# Side-chain swaps in a nanobody against an SH3 and cysteine-rich domain-containing protein

A phenylalanine, followed along its β-strand by two isoleucines, stands out at this site on the target, SH3 and cysteine-rich domain-containing protein 3-like from jawed vertebrates. The sequence may represent just one domain.

Target: GPQCSSPPPLFRQGKIGEKIGYFPPNFIIRVRAGERVHKVTRSFVGNREIGQITLKKDQIVVQKGEEVNGYVKVYTGRKVGLFPVGFLQEI

Starting nanobody: QVQLQESGGGLVQAGGSLRLSCAASGRTFSIEVTAWFRQTPGKEREFVAAILSSGDVTLYADSVKGRLTISRGNAKNTVSLQMNVLKPDDTAVYYCAASSRLRLKRMDYWGQGTQVTVSS

Computed backbone of the complex, before any changes:
């Protein structure tokens, strides 16, 4: 929100912004059998016109399908898009 | 070292609910991820659900389809698995596992397991 007192613009309620002992989960990720799960190791701003997704370091994603030309389709629990495979580490 | 102890298993009819708990003791500050796995005789252990130490991310096997909820428990160093609308196929030994690194394969610590049996 505005920088002063700021109604928080879009946060889930609660003061989720503090990691205090109770957190409603923000990211529920379904994983199908055989799918690989990764952590993003490096932030990347994707070009939406060619189907790429913007993700930040430390986000968790599920790999959907195989790598093609250094990119792989990933699923964040909400969105799908292409992401550099070199910026992922399987967990 | 970390020790894990599951509780809450038992016999329940199809459609029923159970709540499993995993209590961790020892050097618990180092845990990055806690997860539940399950195993039926003659089959490989399968992933059920995980919660990261940040608390912001939970993962679920698609096979449980929103019937199971992993959360931090009320007691310190506990993780719960609420299991609703149970089916006979959910019958298994459920294991709590934890790792000091963010990974879901080759977890560092394992409990001894708790039996869940779902009768029709």
């Amino acid at each position: 929100g505005p920088q002063c007192s700021s109604p928080p613009p879009l946060f889930r309620q609660g003061k989720i912004g503090e990691k205090i002992g109770y957190f409603p989960p923000n990211f529920i990720i379904r994983v199908r059998a055989g799918e690989r799960v990764h952590k993003v190791t490096r932030s990347f701003v994707g070009n939406r016109e060619i189907g790429q997704i913007t993700l930040k370091k430390d986000q968790i994603v599920v790999q959907k399908g195989e790598e093609v030309n250094g990119y792989v389709k990933v699923y964040t629990g909400r969105k799908v898009g292409l992401f550099p495979v070199g910026f992922l580490q399987e967990i | 070292q970390v020790q894990l102890q599951e509780s809450g298993g038992g016999l329940v009819q199809a459609g029923g609910s159970l709540r499993l708990s995993c209590a961790a003791s020892g050097r618990t500050f180092s845990i990055e991820v806690t997860a539940w796995f399950r195993q039926t005789p003659g089959k490989e252990r399968e992933f059920v659900a995980a919660i990261l130490s940040s608390g912001d991310v939970t993962l679920y096997a698609d096979s449980v389809k929103g019937r199971l909820t992993i959360s931090r428990g009320n007691a310190k160093n506990t993780v719960s698995l609420q299991m609703n609308v149970l089916k006979p196929d959910d019958t298994a030994v459920y294991y709590c596992a934890a790792s000091s690194r963010l990974r879901l394969k080759r977890m560092d610590y394992w409990g001894q397991g708790t039996q869940v049996t779902v009768s029709s």

All structures and binding outcomes here were computed predictions, and none was checked by experiment. Numbering is sequential along each chain rather than by an antibody scheme.

At the start, binder residues 56, 58, 60 and 62, running from CDR2 into the framework, formed backbone hydrogen bonds with target Phe27, Ile29 and Val31. Binder Leu52 and Val57 rested against target Ile60, while CDR3 reached target Lys39, Glu90 and Ile91. Each step was made on the running best and compared with it.

## Step 1: L52F, D56E, R103I

Predicted binding was reduced by L52F, D56E and R103I. The larger binder Phe52 lay against target Ile91 instead of Ile60, binder Glu56 lost the backbone bond to target Phe27, and binder Ile103 only grazed target Ile91. Any of these changes could have been responsible.

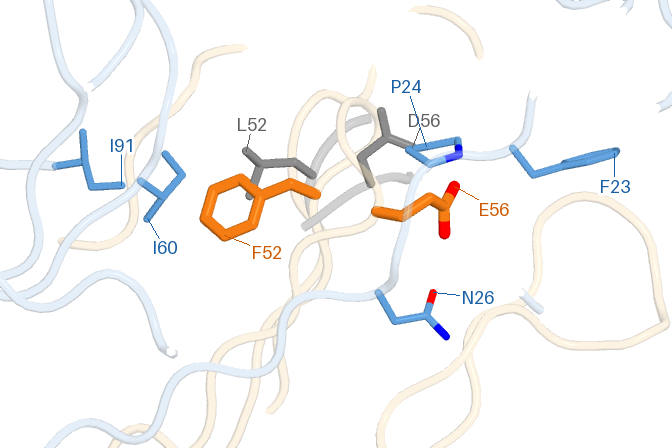
D56E and L52F near target Asn26, Ile60 and Ile91, with old side chains gray, new ones orange and target residues blue. In every panel, a dashed line is a polar contact in that particular model; a bond that most other predictions lack is treated as absent in the text.

## Step 2: D56N, V57A, L59Y

With D56N, V57A and L59Y, predicted binding was sharply reduced. The variant could not be placed reliably, so its contacts were unknown. Binder Val57 had touched target Phe27 and Ile60, and binder Leu59 target Ile29, Val31 and Val37. Shrinking one while enlarging the other may have spoiled that hydrophobic fit.

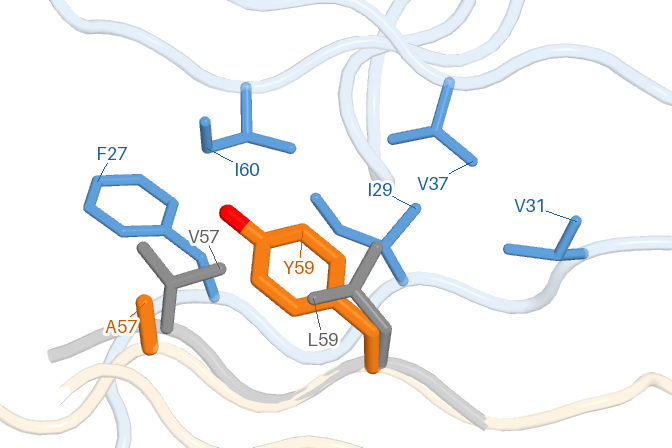
L59Y and V57A, laid onto the earlier pose beside target Phe27, Ile29, Val31 and Ile60.

## Step 3: V57P, T58A, L102P

V57P, T58A and L102P greatly reduced predicted binding, and no trustworthy pose emerged. Proline restricts the backbone, so it may have distorted the binder's pairing strand at 57, or CDR3 where leucine had met target Lys39 and Ile91.

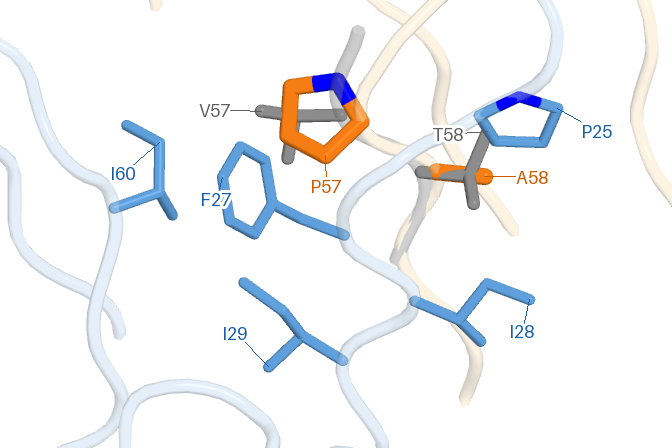
V57P and T58A, overlaid on the earlier pose near target Phe27, Ile28 and Ile29.

## Step 4: G55Q

The single CDR2 swap G55Q improved predicted binding and became the running best. Glycine had only brushed target Pro25, whereas glutamine lay against target Ile60. Binder Val57 also gained contact with target Ile29, and binder Leu104 with target Val37 and Ile91, suggesting that the added side chain helped both loops settle.

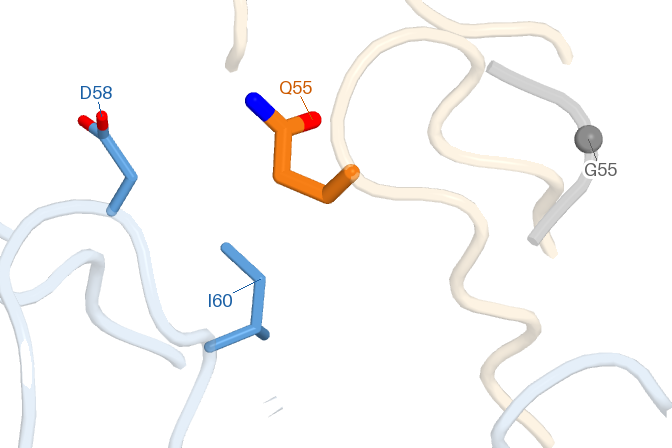
G55Q beside target Asp58 and Ile60, with the old binder laid onto the new pose.

## Step 5: F29S, D56G

F29S and D56G left predicted binding essentially unchanged and were not kept. Binder position 29, in CDR1, had no consistent target contact either way. Binder Gly56 preserved the bond to target Phe27, which runs between backbones and requires no side chain.

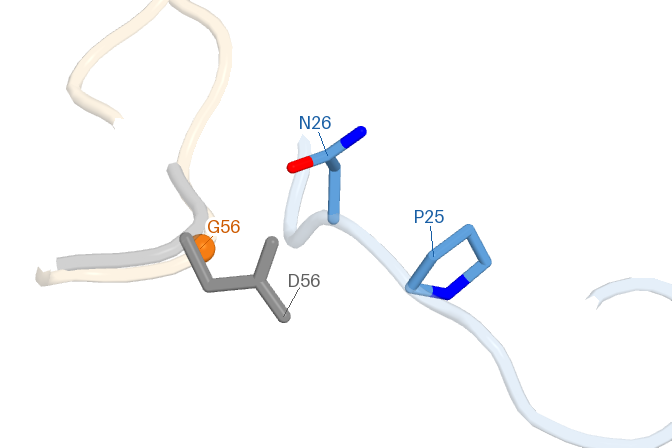
D56G near target Pro25 and Asn26.

## Step 6: T58F, K105R

Predicted binding improved with T58F and K105R, and both were carried forward. Binder Phe58 kept the backbone bonds to target Phe27 and Ile29 and added contact with target Asn26. In CDR3, Arg105 retained the salt bridge to target Glu90 and also nestled against it. Either larger side chain could have supplied the gain.

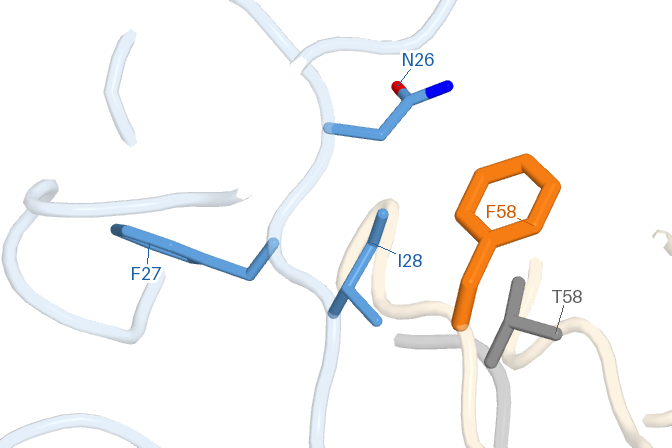
T58F beside target Asn26, Phe27 and Ile28.

## Step 7: Q55K, D56N, F58A

Together, Q55K, D56N and F58A reduced predicted binding. In a shifted pose, binder Lys55 still met target Ile60, binder Asn56 added hydrogen bonds to target Asn26, and binder Ala58 touched target Pro25 instead of Asn26. Losing the ring or adding a charge may have outweighed the extra bonds.

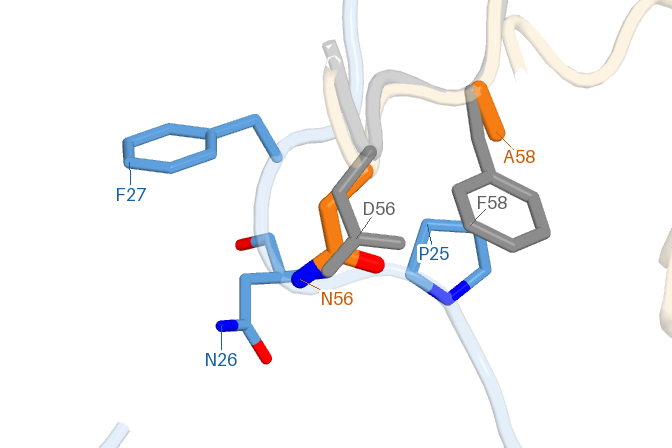
D56N and F58A near target Pro25, Asn26 and Phe27, with the old binder superimposed.

## Step 8: L52M, L59V, L102I

L52M, L59V and L102I brought a large reduction in predicted binding. Binder Met52 and Ile102 kept their partners, but the shorter Val59 scarcely reached target Ile29. Binder Gln55 also lost target Ile60, and binder Val57 lost target Ile29. Staying hydrophobic was apparently not enough when the shapes changed.

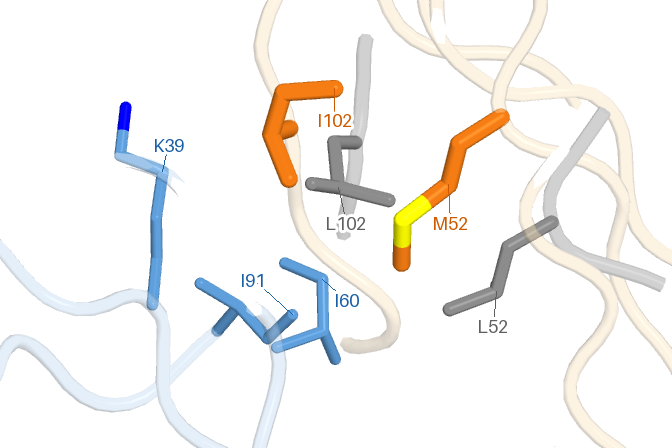
L102I and L52M near target Lys39, Ile60 and Ile91.

## Step 9: S54K, D56G, F58L

S54K, D56G and F58L improved predicted binding, giving a new running best. Binder Leu58 reached target Ile28 as well as Asn26, with its backbone bonds intact. Binder Lys54 made no lasting contact, and Gly56 still bonded to target Phe27. The aliphatic contact at 58 was a plausible cause, though that swap was not isolated.

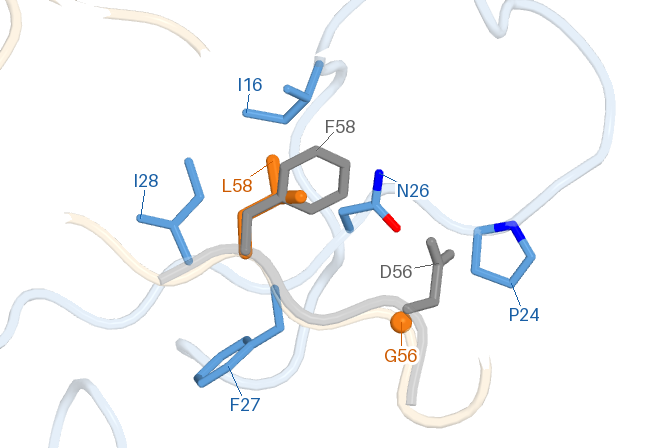
F58L and D56G beside target Asn26, Phe27 and Ile28.

## Step 10: L52V

On its own, L52V reduced predicted binding. Binder Leu52 had leaned on target Ile60, and valine, one carbon shorter, hardly reached it. The position seemed to need leucine's length.

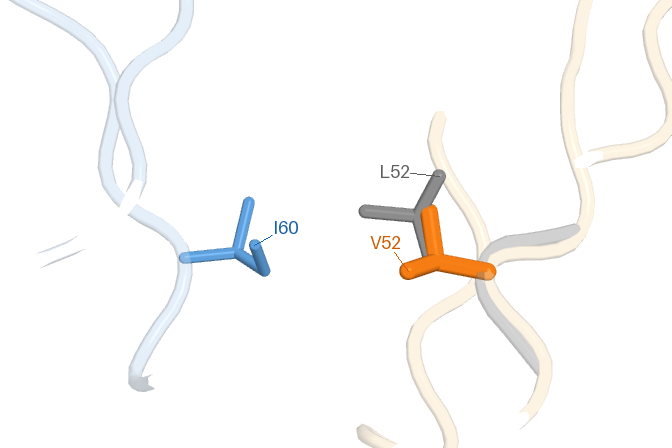
L52V beside target Ile60, with the old binder laid onto the new pose.

## Step 11: L52R

Predicted binding was severely reduced by L52R. Binder Arg52 found no stable partner, and the nanobody adopted a different pose. A long, charged side chain was probably a poor match for the nonpolar surface of target Ile60.

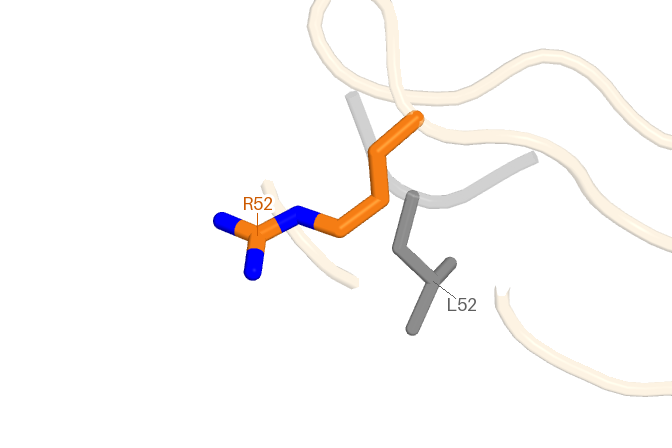
L52R with the old binder superimposed and no target residue close enough to draw.

## Step 12: L58Y, L102I

The pair L58Y and L102I reduced predicted binding. Binder Tyr58 still touched target Asn26 and Ile28 and kept its backbone bonds, while binder Ile102 still met target Lys39 and Ile91. The contacts did not explain the loss.

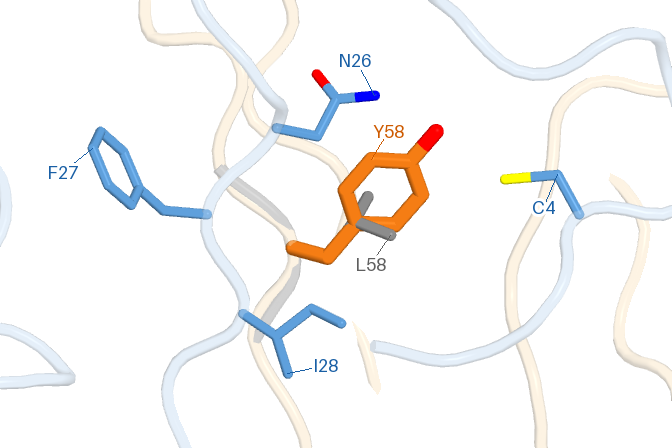
L58Y near target Asn26, Phe27 and Ile28, with the old binder overlaid.

## Step 13: F29S, S53W, V57I

After F29S, S53W and V57I, predicted binding was reduced. Binder Ser29 had no regular partner, binder Trp53 gained target Phe23, and binder Ile57 added target Phe27 to Ile29 and Ile60. The pose shifted, so the added bulk may have bought these contacts at some cost to the overall fit.

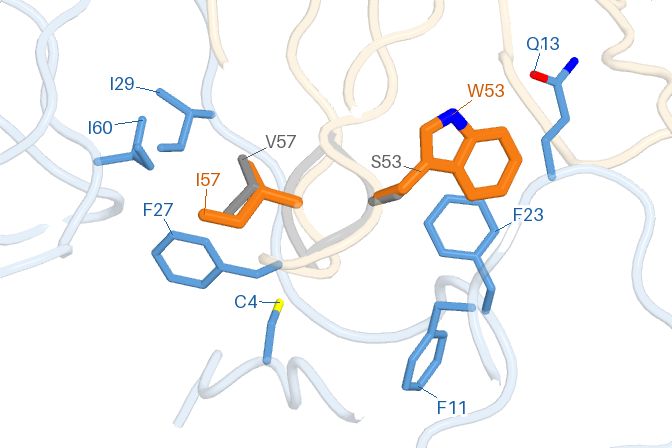
V57I and S53W near target Phe23, Phe27, Ile29 and Ile60, with the old binder superimposed.

## Step 14: L102W

L102W strongly reduced predicted binding. The CDR3 tryptophan kept target Lys39 but traded target Ile91 for Asp58 and Ile60. As the pose moved, binder Gln55 lost target Ile60 and binder Leu104 lost target Ile91. The indole was probably too large to fit without displacing its neighbours.

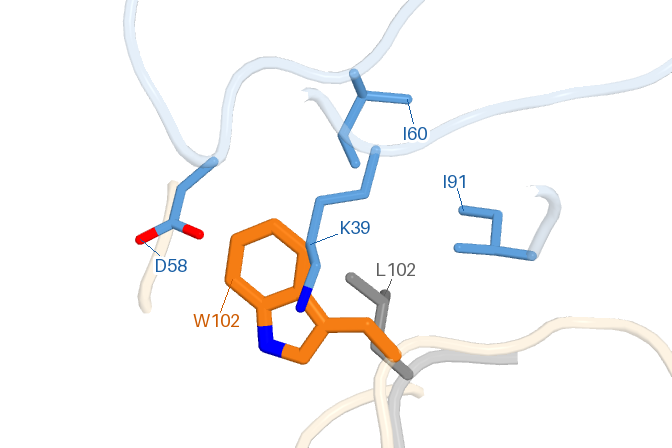
L102W among target Lys39, Asp58, Ile60 and Ile91.

## Step 15: F29S, S53W

Predicted binding was about unchanged with F29S and S53W, so the running best stood. Binder Ser29 remained uninvolved, and Trp53 again met target Phe23 in a shifted pose, without evident benefit. Step 13 differed only by V57I, which implicated isoleucine's extra bulk in that loss.

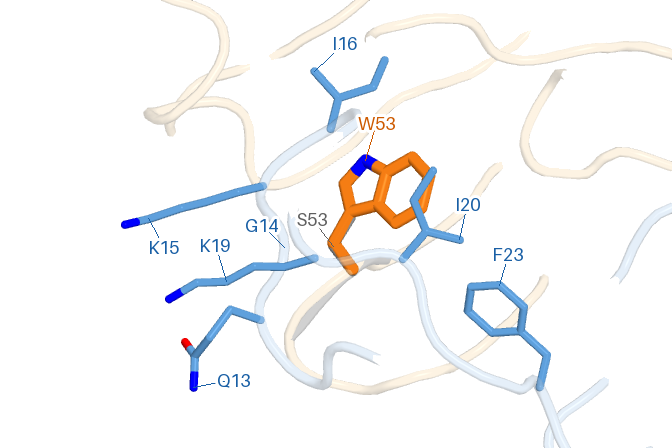
S53W near target Gln13, Ile16 and Phe23, with the old binder overlaid.

## Step 16: L58M

The swap L58M reduced predicted binding. Binder Met58 held the backbone bonds but lost contact with target Asn26 and Ile28 as the pose shifted. Flexible, unbranched methionine may have covered this patch less well than leucine.

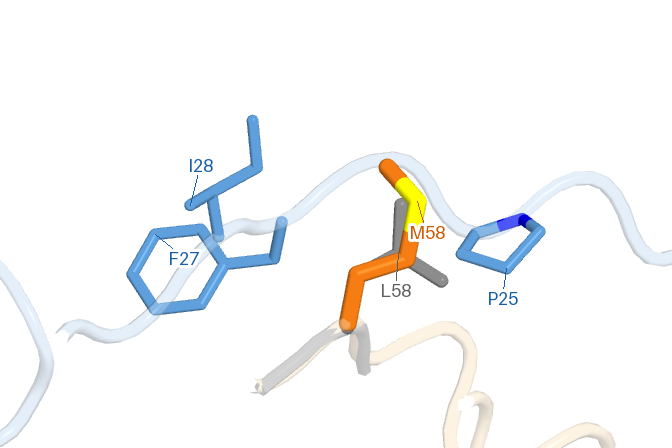
L58M near target Pro25, Phe27 and Ile28, with the old binder superimposed.

## Step 17: L52M

With L52M, predicted binding was reduced. Binder Met52 reached target Ile91 as well as Ile60, but the pose moved and binder Leu102 and Leu104 both lost target Ile91. The longer side chain seemed to gain its contact at the expense of CDR3.

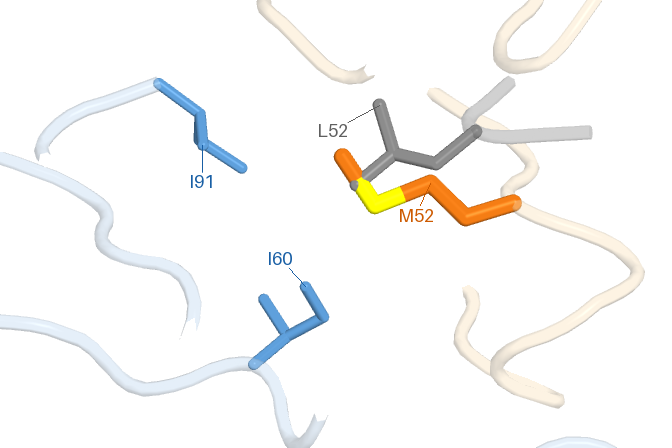
L52M beside target Ile60 and Ile91.

## What the predictions favor

The overall best came from step 9 and carried S54K, G55Q, D56G, T58L and K105R. Its predicted binding was greatly improved over the start, and its interface was modelled with confidence.

Final nanobody: QVQLQESGGGLVQAGGSLRLSCAASGRTFSIEVTAWFRQTPGKEREFVAAILSKQGVLLYADSVKGRLTISRGNAKNTVSLQMNVLKPDDTAVYYCAASSRLRLRRMDYWGQGTQVTVSS

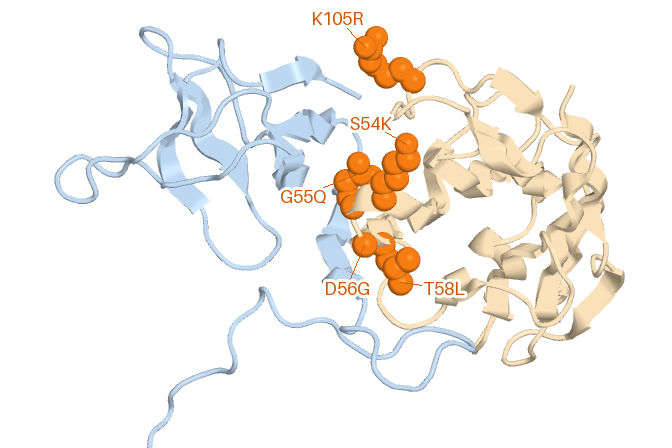
The final complex, with the target pale blue, the binder pale orange and side chains that differ from the start as orange spheres.

The predictions favor a binder that pairs its backbone, through positions 56, 58, 60 and 62, with target Phe27, Ile29 and Val31. Glycine sufficed at binder 56. The neighbouring binder side chains did best when compact and aliphatic: Val57 against target Ile29 and Ile60, Leu58 against target Asn26 and Ile28, and Leu59 against target Ile29.

Around target Ile60, they favor glutamine over glycine at binder 55, and leucine at binder 52, where shorter, longer and charged replacements each fared worse. In CDR3, they favor Leu102 and Leu104 on target Ile91 and a positive residue at 105 facing target Glu90, although arginine was never tested alone.

They argue against arginine at binder 52, extra bulk at 57 or 102, methionine at 58 and, less certainly, proline in the contacting segments. Above all, they discourage adding a contact that displaces the hydrophobic packing already in place.